# Fitting a helical minibinder to a Streptomyces STAS domain protein

How does a small helical protein hold on to a surface that is both greasy and uneven? Our target is a STAS domain-containing protein from Streptomyces. The site combines a helix rich in small residues with neighbouring strands, and it presents bulky aromatic rings and a few charges. We approach it with a 64-residue minibinder.

Here is the target: MSLDWQYATHRDVVVVTLTGHLGGEALACFVGAIAWVQARSTGPVLLDVTGLISWSTEGEAAVLDAARLLGTQPLALCGISDLPTRAIAANGPNPLSIYPDLDTALDALIPQG

And here is the starting binder: SRRVERLVRLVRKALGGRPSPEFDEVVREAREALRNAKSEEEYAIIVAKFAFGLKALLNEVENQ

Co-folded model of the target and the binder:
């Protein structure tokens, strides 16, 4: 099972779109992706997982830990409705902002000018 | 790293001789970081970082 990515910038928001499976050997690739984005940007990072087929418990945990790795850069997540959530609290605080879809997330993250 | 160098070759081929200062800087940074890695764990993280970045550049170049 493999993980694929696309990477795009909308104003100062970096959107990383994930497809495939986040777990197992793909976890190192995900950490690498976060490290690359952190080194190359200063603004919010949005993970769009709408196209992700599945994630393991470790994959979900890695997404939560990415918020810590990004430091002062905000981390947002969208597209999780079809994924199992064990560590991400449905009604409680999360270390990242959660949106239903990409358009809603971008509306929230891109400053109105 | 064999993975990083393979991706460098793929991006260079996709550029087809066009100059890319961004690509040149990424290659220089990757090689320096790999040379300066102080542990196997640090080396693996650097490989994953630049493999992701070089794949991102490859996708950009191929979609131009």
């Amino acid at each position: 099972m493999s993980l694929d990515w696309q990477y795009a910038t909308h104003r100062d928001v970096v959107v990383v779109t994930l497809t495939g499976h986040l777990g197992g050997e793909a976890l190192a690739c995900f950490v690498g992706a976060i490290a690359w984005v952190q080194a190359r940007s200063t603004g919010p990072v949005l993970l769009d997982v709408t196209g992700l087929i599945s994630w393991s418990t470790e994959g979900e945990a890695a997404v939560l830990d990415a918020a810590r790795l990004l430091g002062t850069q905000p981390l947002a997540l969208c597209g999780i409705s079809d994924l199992p959530t064990r560590a991400i609290a449905a009604n409680g605080p999360n270390p990242l902002s959660i949106y239903p879809d990409l358009d809603t997330a971008l509306d929230a993250l891109i400053p109105q000018g | 790293s064999r993975r990083v160098e393979r991706l460098v070759r793929l991006v260079r081929k996709a550029l087809g001789g066009r100059p890319s200062p961004e690509f040149d800087e990424v290659v220089r940074e990757a090689r320096e970081a790999l040379r300066n890695a102080k542990s196997e764990e640090e080396y693996a993280i650097i490989v994953a970082k630049f493999a992701f970045g070089l794949k991102a550049l490859l996708n950009e170049v191929e979609n131009q």

Every structure and outcome that follows comes from a structure prediction model rather than a measurement, so real binding may differ. Each variant is made from the current lead, the best binder so far, and compared with it. Substitutions are always in the binder.

## The binder's third helix, from the target helix to the strand

We begin with Lys49→Phe, replacing a lysine that lies against the target's Ala35 and Trp36. This variant comes out behind in the prediction, so we keep the starting design. The ring retains both neighbours and reaches target Ala39, while binder Phe52 gains target Val37 and binder Lys55 forms a salt bridge with target Asp4. But binder Phe50 loses its contact with Trp36, which may outweigh those gains.

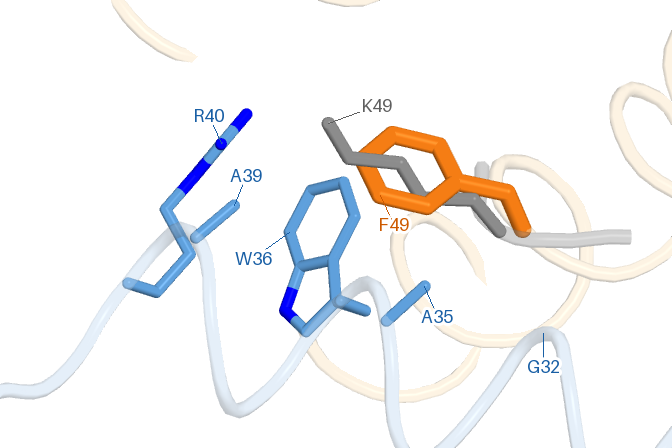
Lys49→Phe near target Ala35, Trp36 and Ala39, with the old side chain in gray, the new one in orange and target residues in blue. The close-ups each come from a single predicted structure, whose polar contacts are dashed; the text follows the consensus of the predictions, so the two can differ.

Next comes Ala48→Leu/Phe52→Tyr. The alanine only grazes target Ala28 and Gly32, while the phenylalanine sits among target Trp5, Ala33 and Trp36. By the model, this pair is far less likely to bind. No reliable placement of the binder emerges. Crowding by the leucine or burial of the tyrosine's hydroxyl could be responsible, and we cannot separate the two.

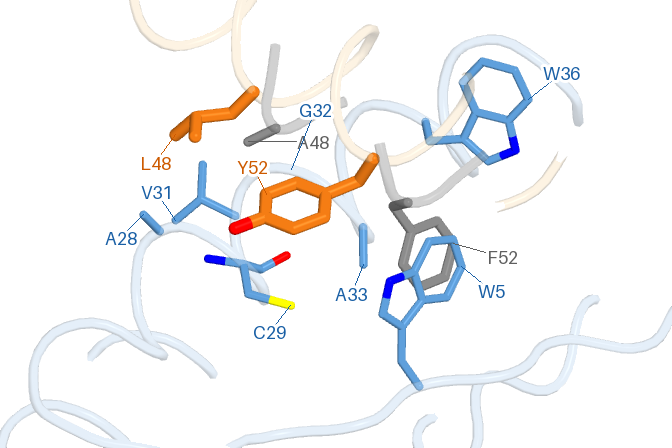
Ala48→Leu/Phe52→Tyr, with target Trp5, Ala28, Gly32, Ala33 and Trp36.

Further along the helix we try Asn59→Gln, where the asparagine has no lasting contact with the target. The variant comes out ahead in the prediction and becomes the current lead. Gln59 makes a hydrogen bond to target Gln6, probably because one extra methylene brings its amide within reach of the strand. Elsewhere, binder Lys49 picks up target Gly32, and binder Phe52 gains target Val16 and Val37.

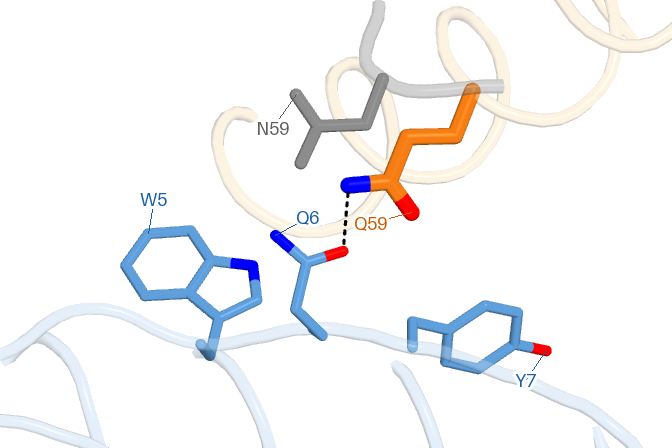
Asn59→Gln beside target Trp5, Gln6 and Tyr7.

Now consider Ala48→Tyr/Lys49→Leu. The alanine brushes target Ala28, Cys29 and Gly32, and the lysine runs along Gly32, Ala35 and Trp36. The prediction puts this variant far behind. The tyrosine rests on Ala28 and Cys29, and the leucine keeps Ala35 and Trp36 but misses Gly32. Added bulk may keep the helices from settling together, although losing the lysine could matter as much.

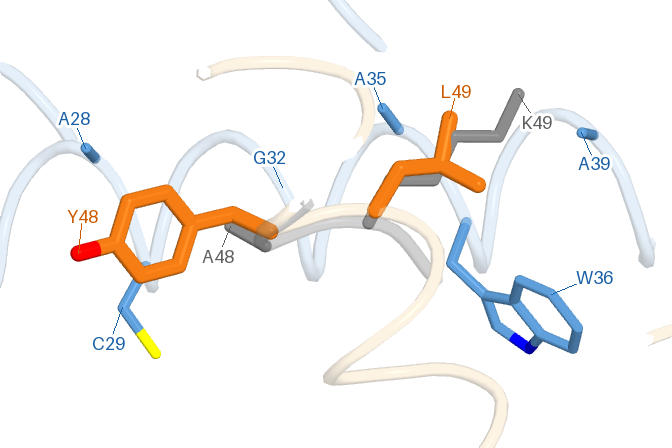
Ala48→Tyr/Lys49→Leu, with target Ala28, Cys29, Gly32, Ala35 and Trp36.

Lys49→Gln/Phe52→Arg changes that same lysine along with the phenylalanine, which in the current lead is surrounded by target Trp5, Tyr7, Val16, Ala33, Trp36 and Val37. The result is far less likely to bind, by the model, and the complex has no well-defined arrangement. Burying a charge in such a nonpolar pocket is usually costly, so arginine is a natural suspect, but the glutamine may contribute.

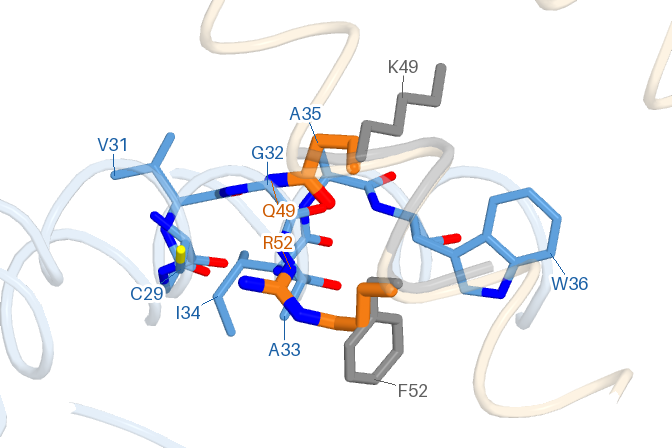
Lys49→Gln/Phe52→Arg laid onto the earlier design's pose, with target residues Cys29 through Trp36.

## Around the target's Trp36

On the binder's second helix, Val26→Ile enlarges a side chain that leans on target Trp36. It comes out about level in the prediction, and valine stays. Isoleucine touches the same tryptophan, so the additional carbon appears to find nothing new to do.

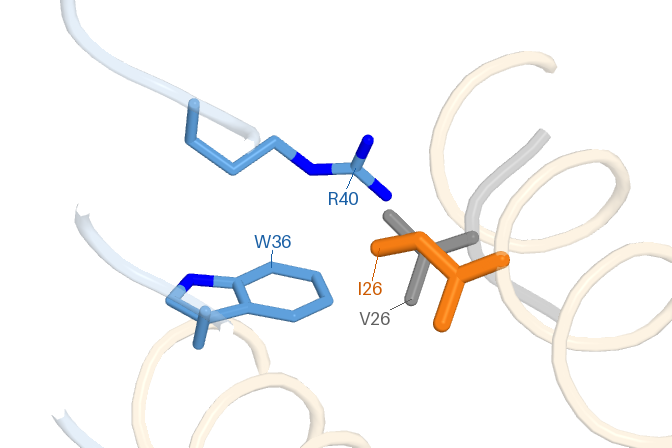
Val26→Ile near target Trp36 and Arg40.

With Glu29→Met/Phe52→Val, we replace a glutamate that forms a salt bridge with target Arg40, and the ring that occupies the pocket between target Trp5 and Trp36. This variant falls far behind in the prediction. The model cannot settle on how it would dock. Methionine cannot pair with a charge and valine fills much less space than phenylalanine, so either loss, or both, could explain it.

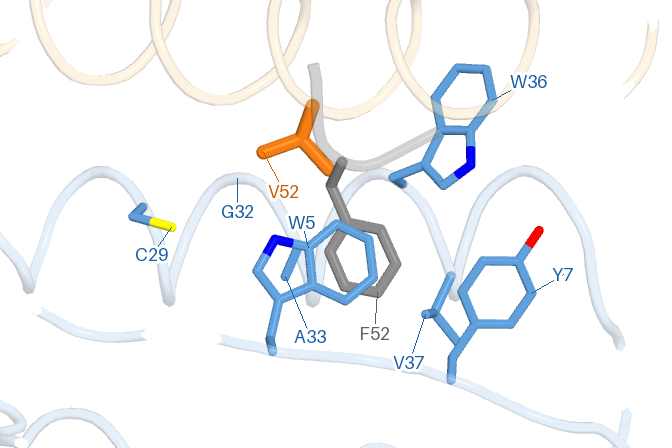
The Phe52→Val substitution, with target Trp5, Tyr7, Ala33, Trp36 and Val37.

What about Ala56→Leu, where the alanine's methyl meets target Tyr7? By the model, binding is about as likely as before, and we keep the alanine. The leucine only skims target Trp36. Binder Lys49 loses target Gly32, and binder Phe52 loses Tyr7 and Val16. The contacts do not explain why these losses cost so little.

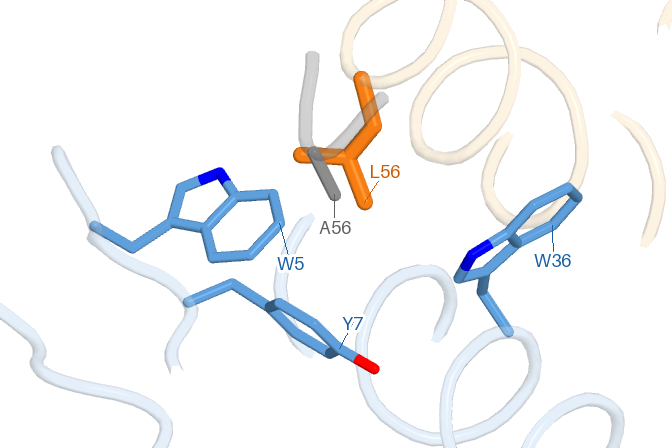
Ala56→Leu among target Trp5, Tyr7 and Trp36.

Phe23→Leu/Phe50→Tyr alters two binder rings: Phe23 has no consistent partner on the target, and Phe50 lies against target Trp36. The pair comes out ahead in the prediction, and both substitutions pass into the current lead. Leu23 still makes no regular contact, and Tyr50 still meets Trp36, so the contacts offer no explanation. A change in the binder's own packing is possible, but neither substitution can take the credit alone.

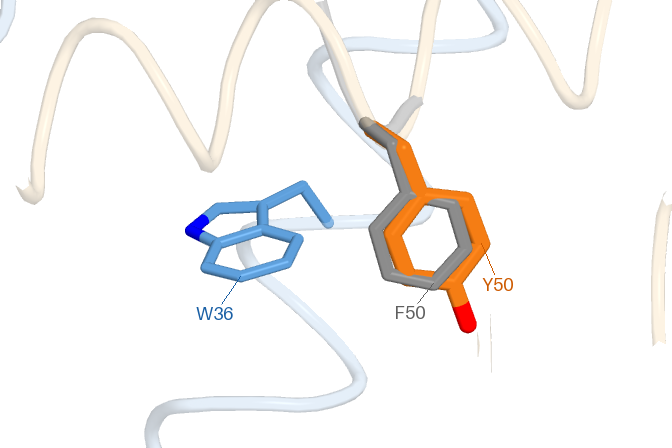
The Phe50→Tyr substitution beside target Trp36.

## Along the face of the target helix

In Ile45→Val/Gly53→Glu, we shorten an isoleucine that rests on target Ala28 and Val31, and add a side chain to a glycine that just reaches target Trp36. The model finds this variant far less likely to bind. It yields no trustworthy binding geometry. A charged glutamate may not fit so near the tryptophan, though trimming the isoleucine may also cost some packing.

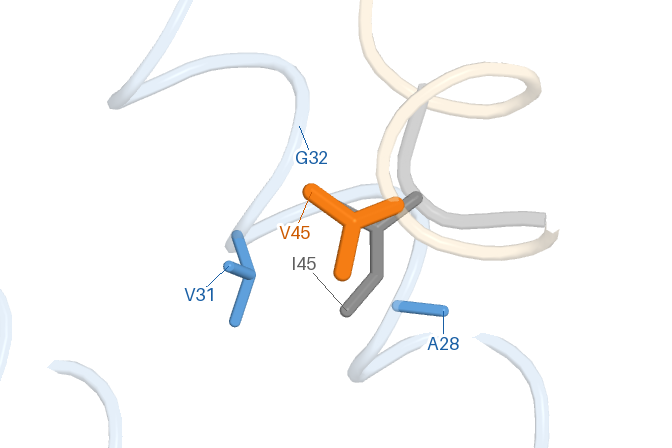
The Ile45→Val substitution, with target Ala28, Val31 and Gly32.

Lys49→Glu reverses the charge of the side chain lying across target Gly32, Ala35 and Trp36. In the prediction, it comes out behind. Glutamate touches the same residues, so the contacts alone do not tell us why. Since phenylalanine also trails here, the position may suit lysine's particular combination of a long, flexible hydrocarbon stem and a positive tip.

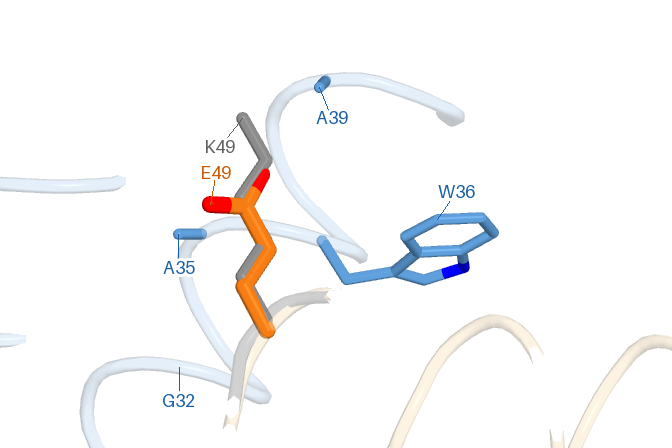
Lys49→Glu, with target Gly32, Ala35, Trp36 and Ala39.

Next door, Ala48→Gly removes a methyl group that in the current lead sits against target Cys29. This variant is more likely to bind, by the model, and takes over as the current lead. Glycine makes only glancing contact with target Cys29, Gly32 and Ala33. Having no side chain plausibly lets the helices fit more comfortably, which would also agree with the poor showing of the pairs that put leucine or tyrosine here.

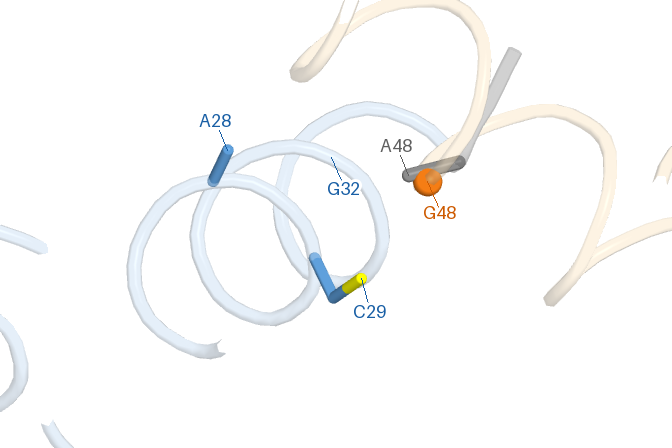
Ala48→Gly opposite target Ala28, Cys29 and Gly32.

## The binder's aromatic rings

Tyr50→Leu exchanges the ring that touches target Trp36 for a branched aliphatic side chain. It lands far behind in the prediction. Leucine has no sustained contact with the target, which suggests that being hydrophobic is not enough. The position seems to need the reach and flat face of a ring.

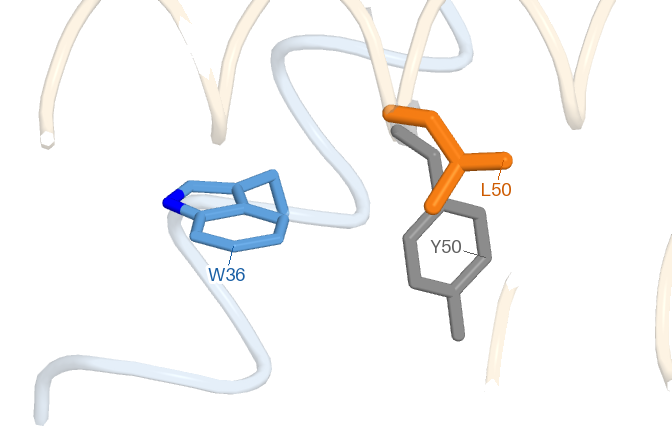
Tyr50→Leu near target Trp36.

Tyr50→Gln replaces that same partner of Trp36 with a flexible, polar amide. By the model, binding becomes far less likely. Glutamine does not hold on to the target, and the disturbance spreads. Although binder Ala56 now touches Trp36, binder Val26 loses it, and the salt bridge from binder Glu29 to target Arg40 disappears. A ring at position 50 may therefore help to seat the neighbouring contacts as well as making its own.

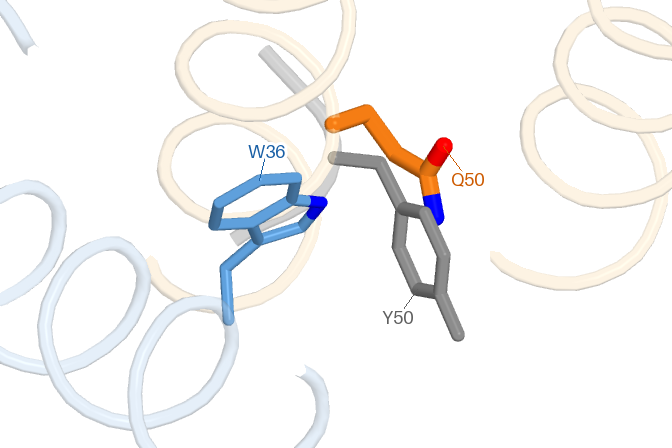
Tyr50→Gln near target Trp36.

We turn to Glu29→Pro/Phe52→Tyr, which changes the partner of target Arg40 and the ring in the pocket beside target Trp5 and Trp36. The variant comes out far behind in the prediction. Tyrosine keeps all of phenylalanine's neighbours, whereas proline loses the salt bridge and finds no replacement. Proline may also distort the binder's second helix, but a buried hydroxyl could be costly even with the contacts intact, so the blame stays unassigned.

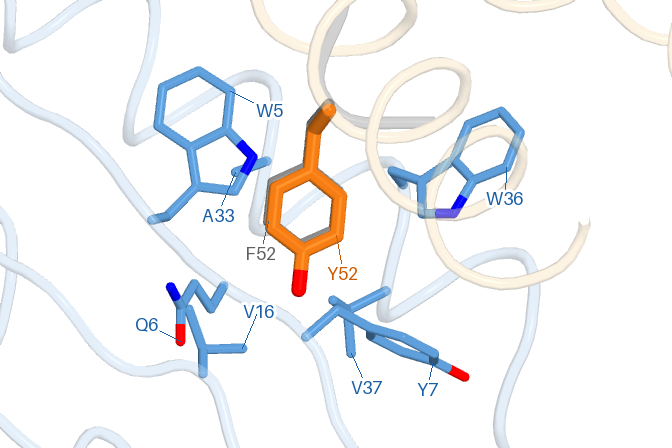
The Phe52→Tyr substitution among target Trp5, Tyr7, Val16, Ala33, Trp36 and Val37.

## The patch at the target's Ala28 and Val31

Ile45→Tyr puts an aromatic ring where isoleucine meets target Ala28 and Val31. This one is less likely to bind, by the model. Tyrosine keeps both contacts and extends to target Gly32 and Ala35. Binder Arg3 also gains a salt bridge with target Asp4 and contact with Trp5, and binder Gln59 leans on target Tyr7. However, binder Lys49 loses Ala35, so the ring may be intruding on the lysine's place.

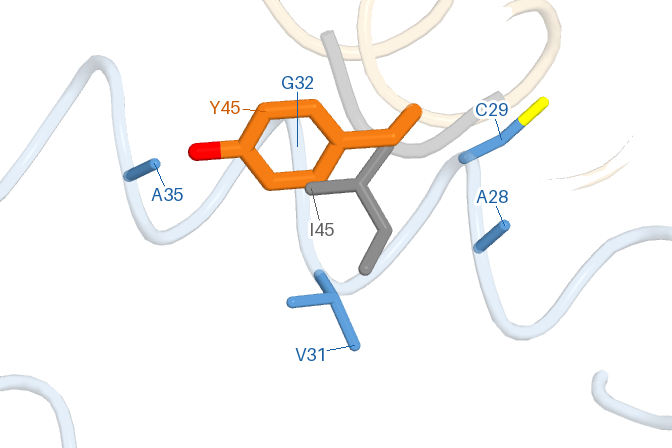
Ile45→Tyr, with target Ala28, Val31, Gly32 and Ala35.

Ile45→Phe replaces the same isoleucine, still on Ala28 and Val31, with a ring lacking the hydroxyl. The prediction places it behind the current lead. Phenylalanine touches target Val31, Gly32 and Ala35 but gives up Ala28. Binder Arg3 and Gln59 gain contacts with target Trp5 and Tyr7 respectively, and binder Lys49 again loses Ala35. That shared loss points to the ring's bulk as the likely problem, and we see that extra contacts need not improve a design.

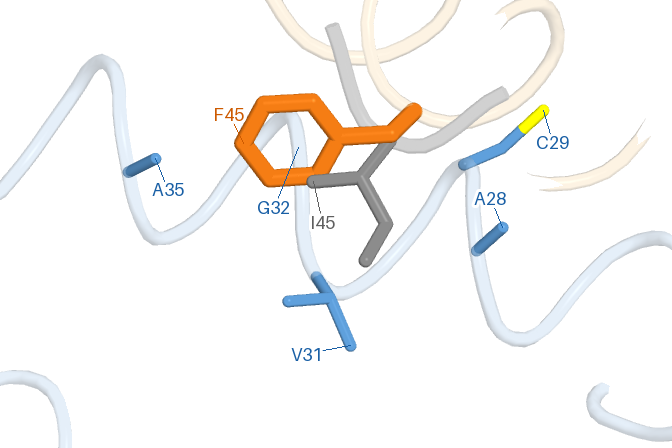
Ile45→Phe, with target Ala28, Val31, Gly32 and Ala35.

## The interface as a whole

The best design in the series carries Phe23→Leu/Ala48→Gly/Phe50→Tyr/Asn59→Gln. It comes out far ahead of the starting binder in the prediction, and the model is confident about its interface.

Its sequence is: SRRVERLVRLVRKALGGRPSPELDEVVREAREALRNAKSEEEYAIIVGKYAFGLKALLQEVENQ

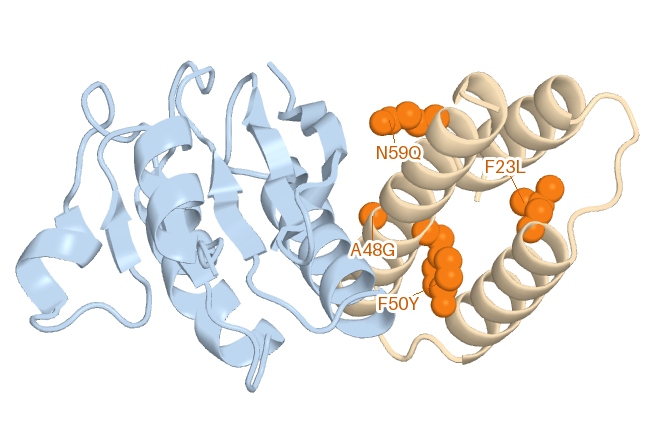
The whole final complex, with the target in pale blue, the binder in pale orange and the side chains that differ from the start as orange spheres.

So what does this target want from a binder? The predictions favor an aromatic centre, with binder Phe52 in the pocket formed by target Trp5, Tyr7, Val16, Ala33, Trp36 and Val37, and a ring at binder position 50 against Trp36. Around that tryptophan they favor lysine at position 49 and accept valine or isoleucine at 26. Along the target helix, they prefer glycine at binder position 48 and isoleucine over a ring at 45.

Polar contacts complete the favored design. Binder Glu29 pairs with target Arg40, and binder Lys55 pairs with target Asp4 while lying on Trp5. Binder Gln59, in this final model, hydrogen-bonds to the backbone of target Tyr7, a residue that binder Ala56 also touches.

The predictions argue most directly against leucine or glutamine at binder position 50, phenylalanine or glutamate at 49, and aromatic bulk at 45. They also disfavor variants that replace Phe52 or Glu29, enlarge position 48 or put glutamate at 53, although that evidence comes only from paired substitutions.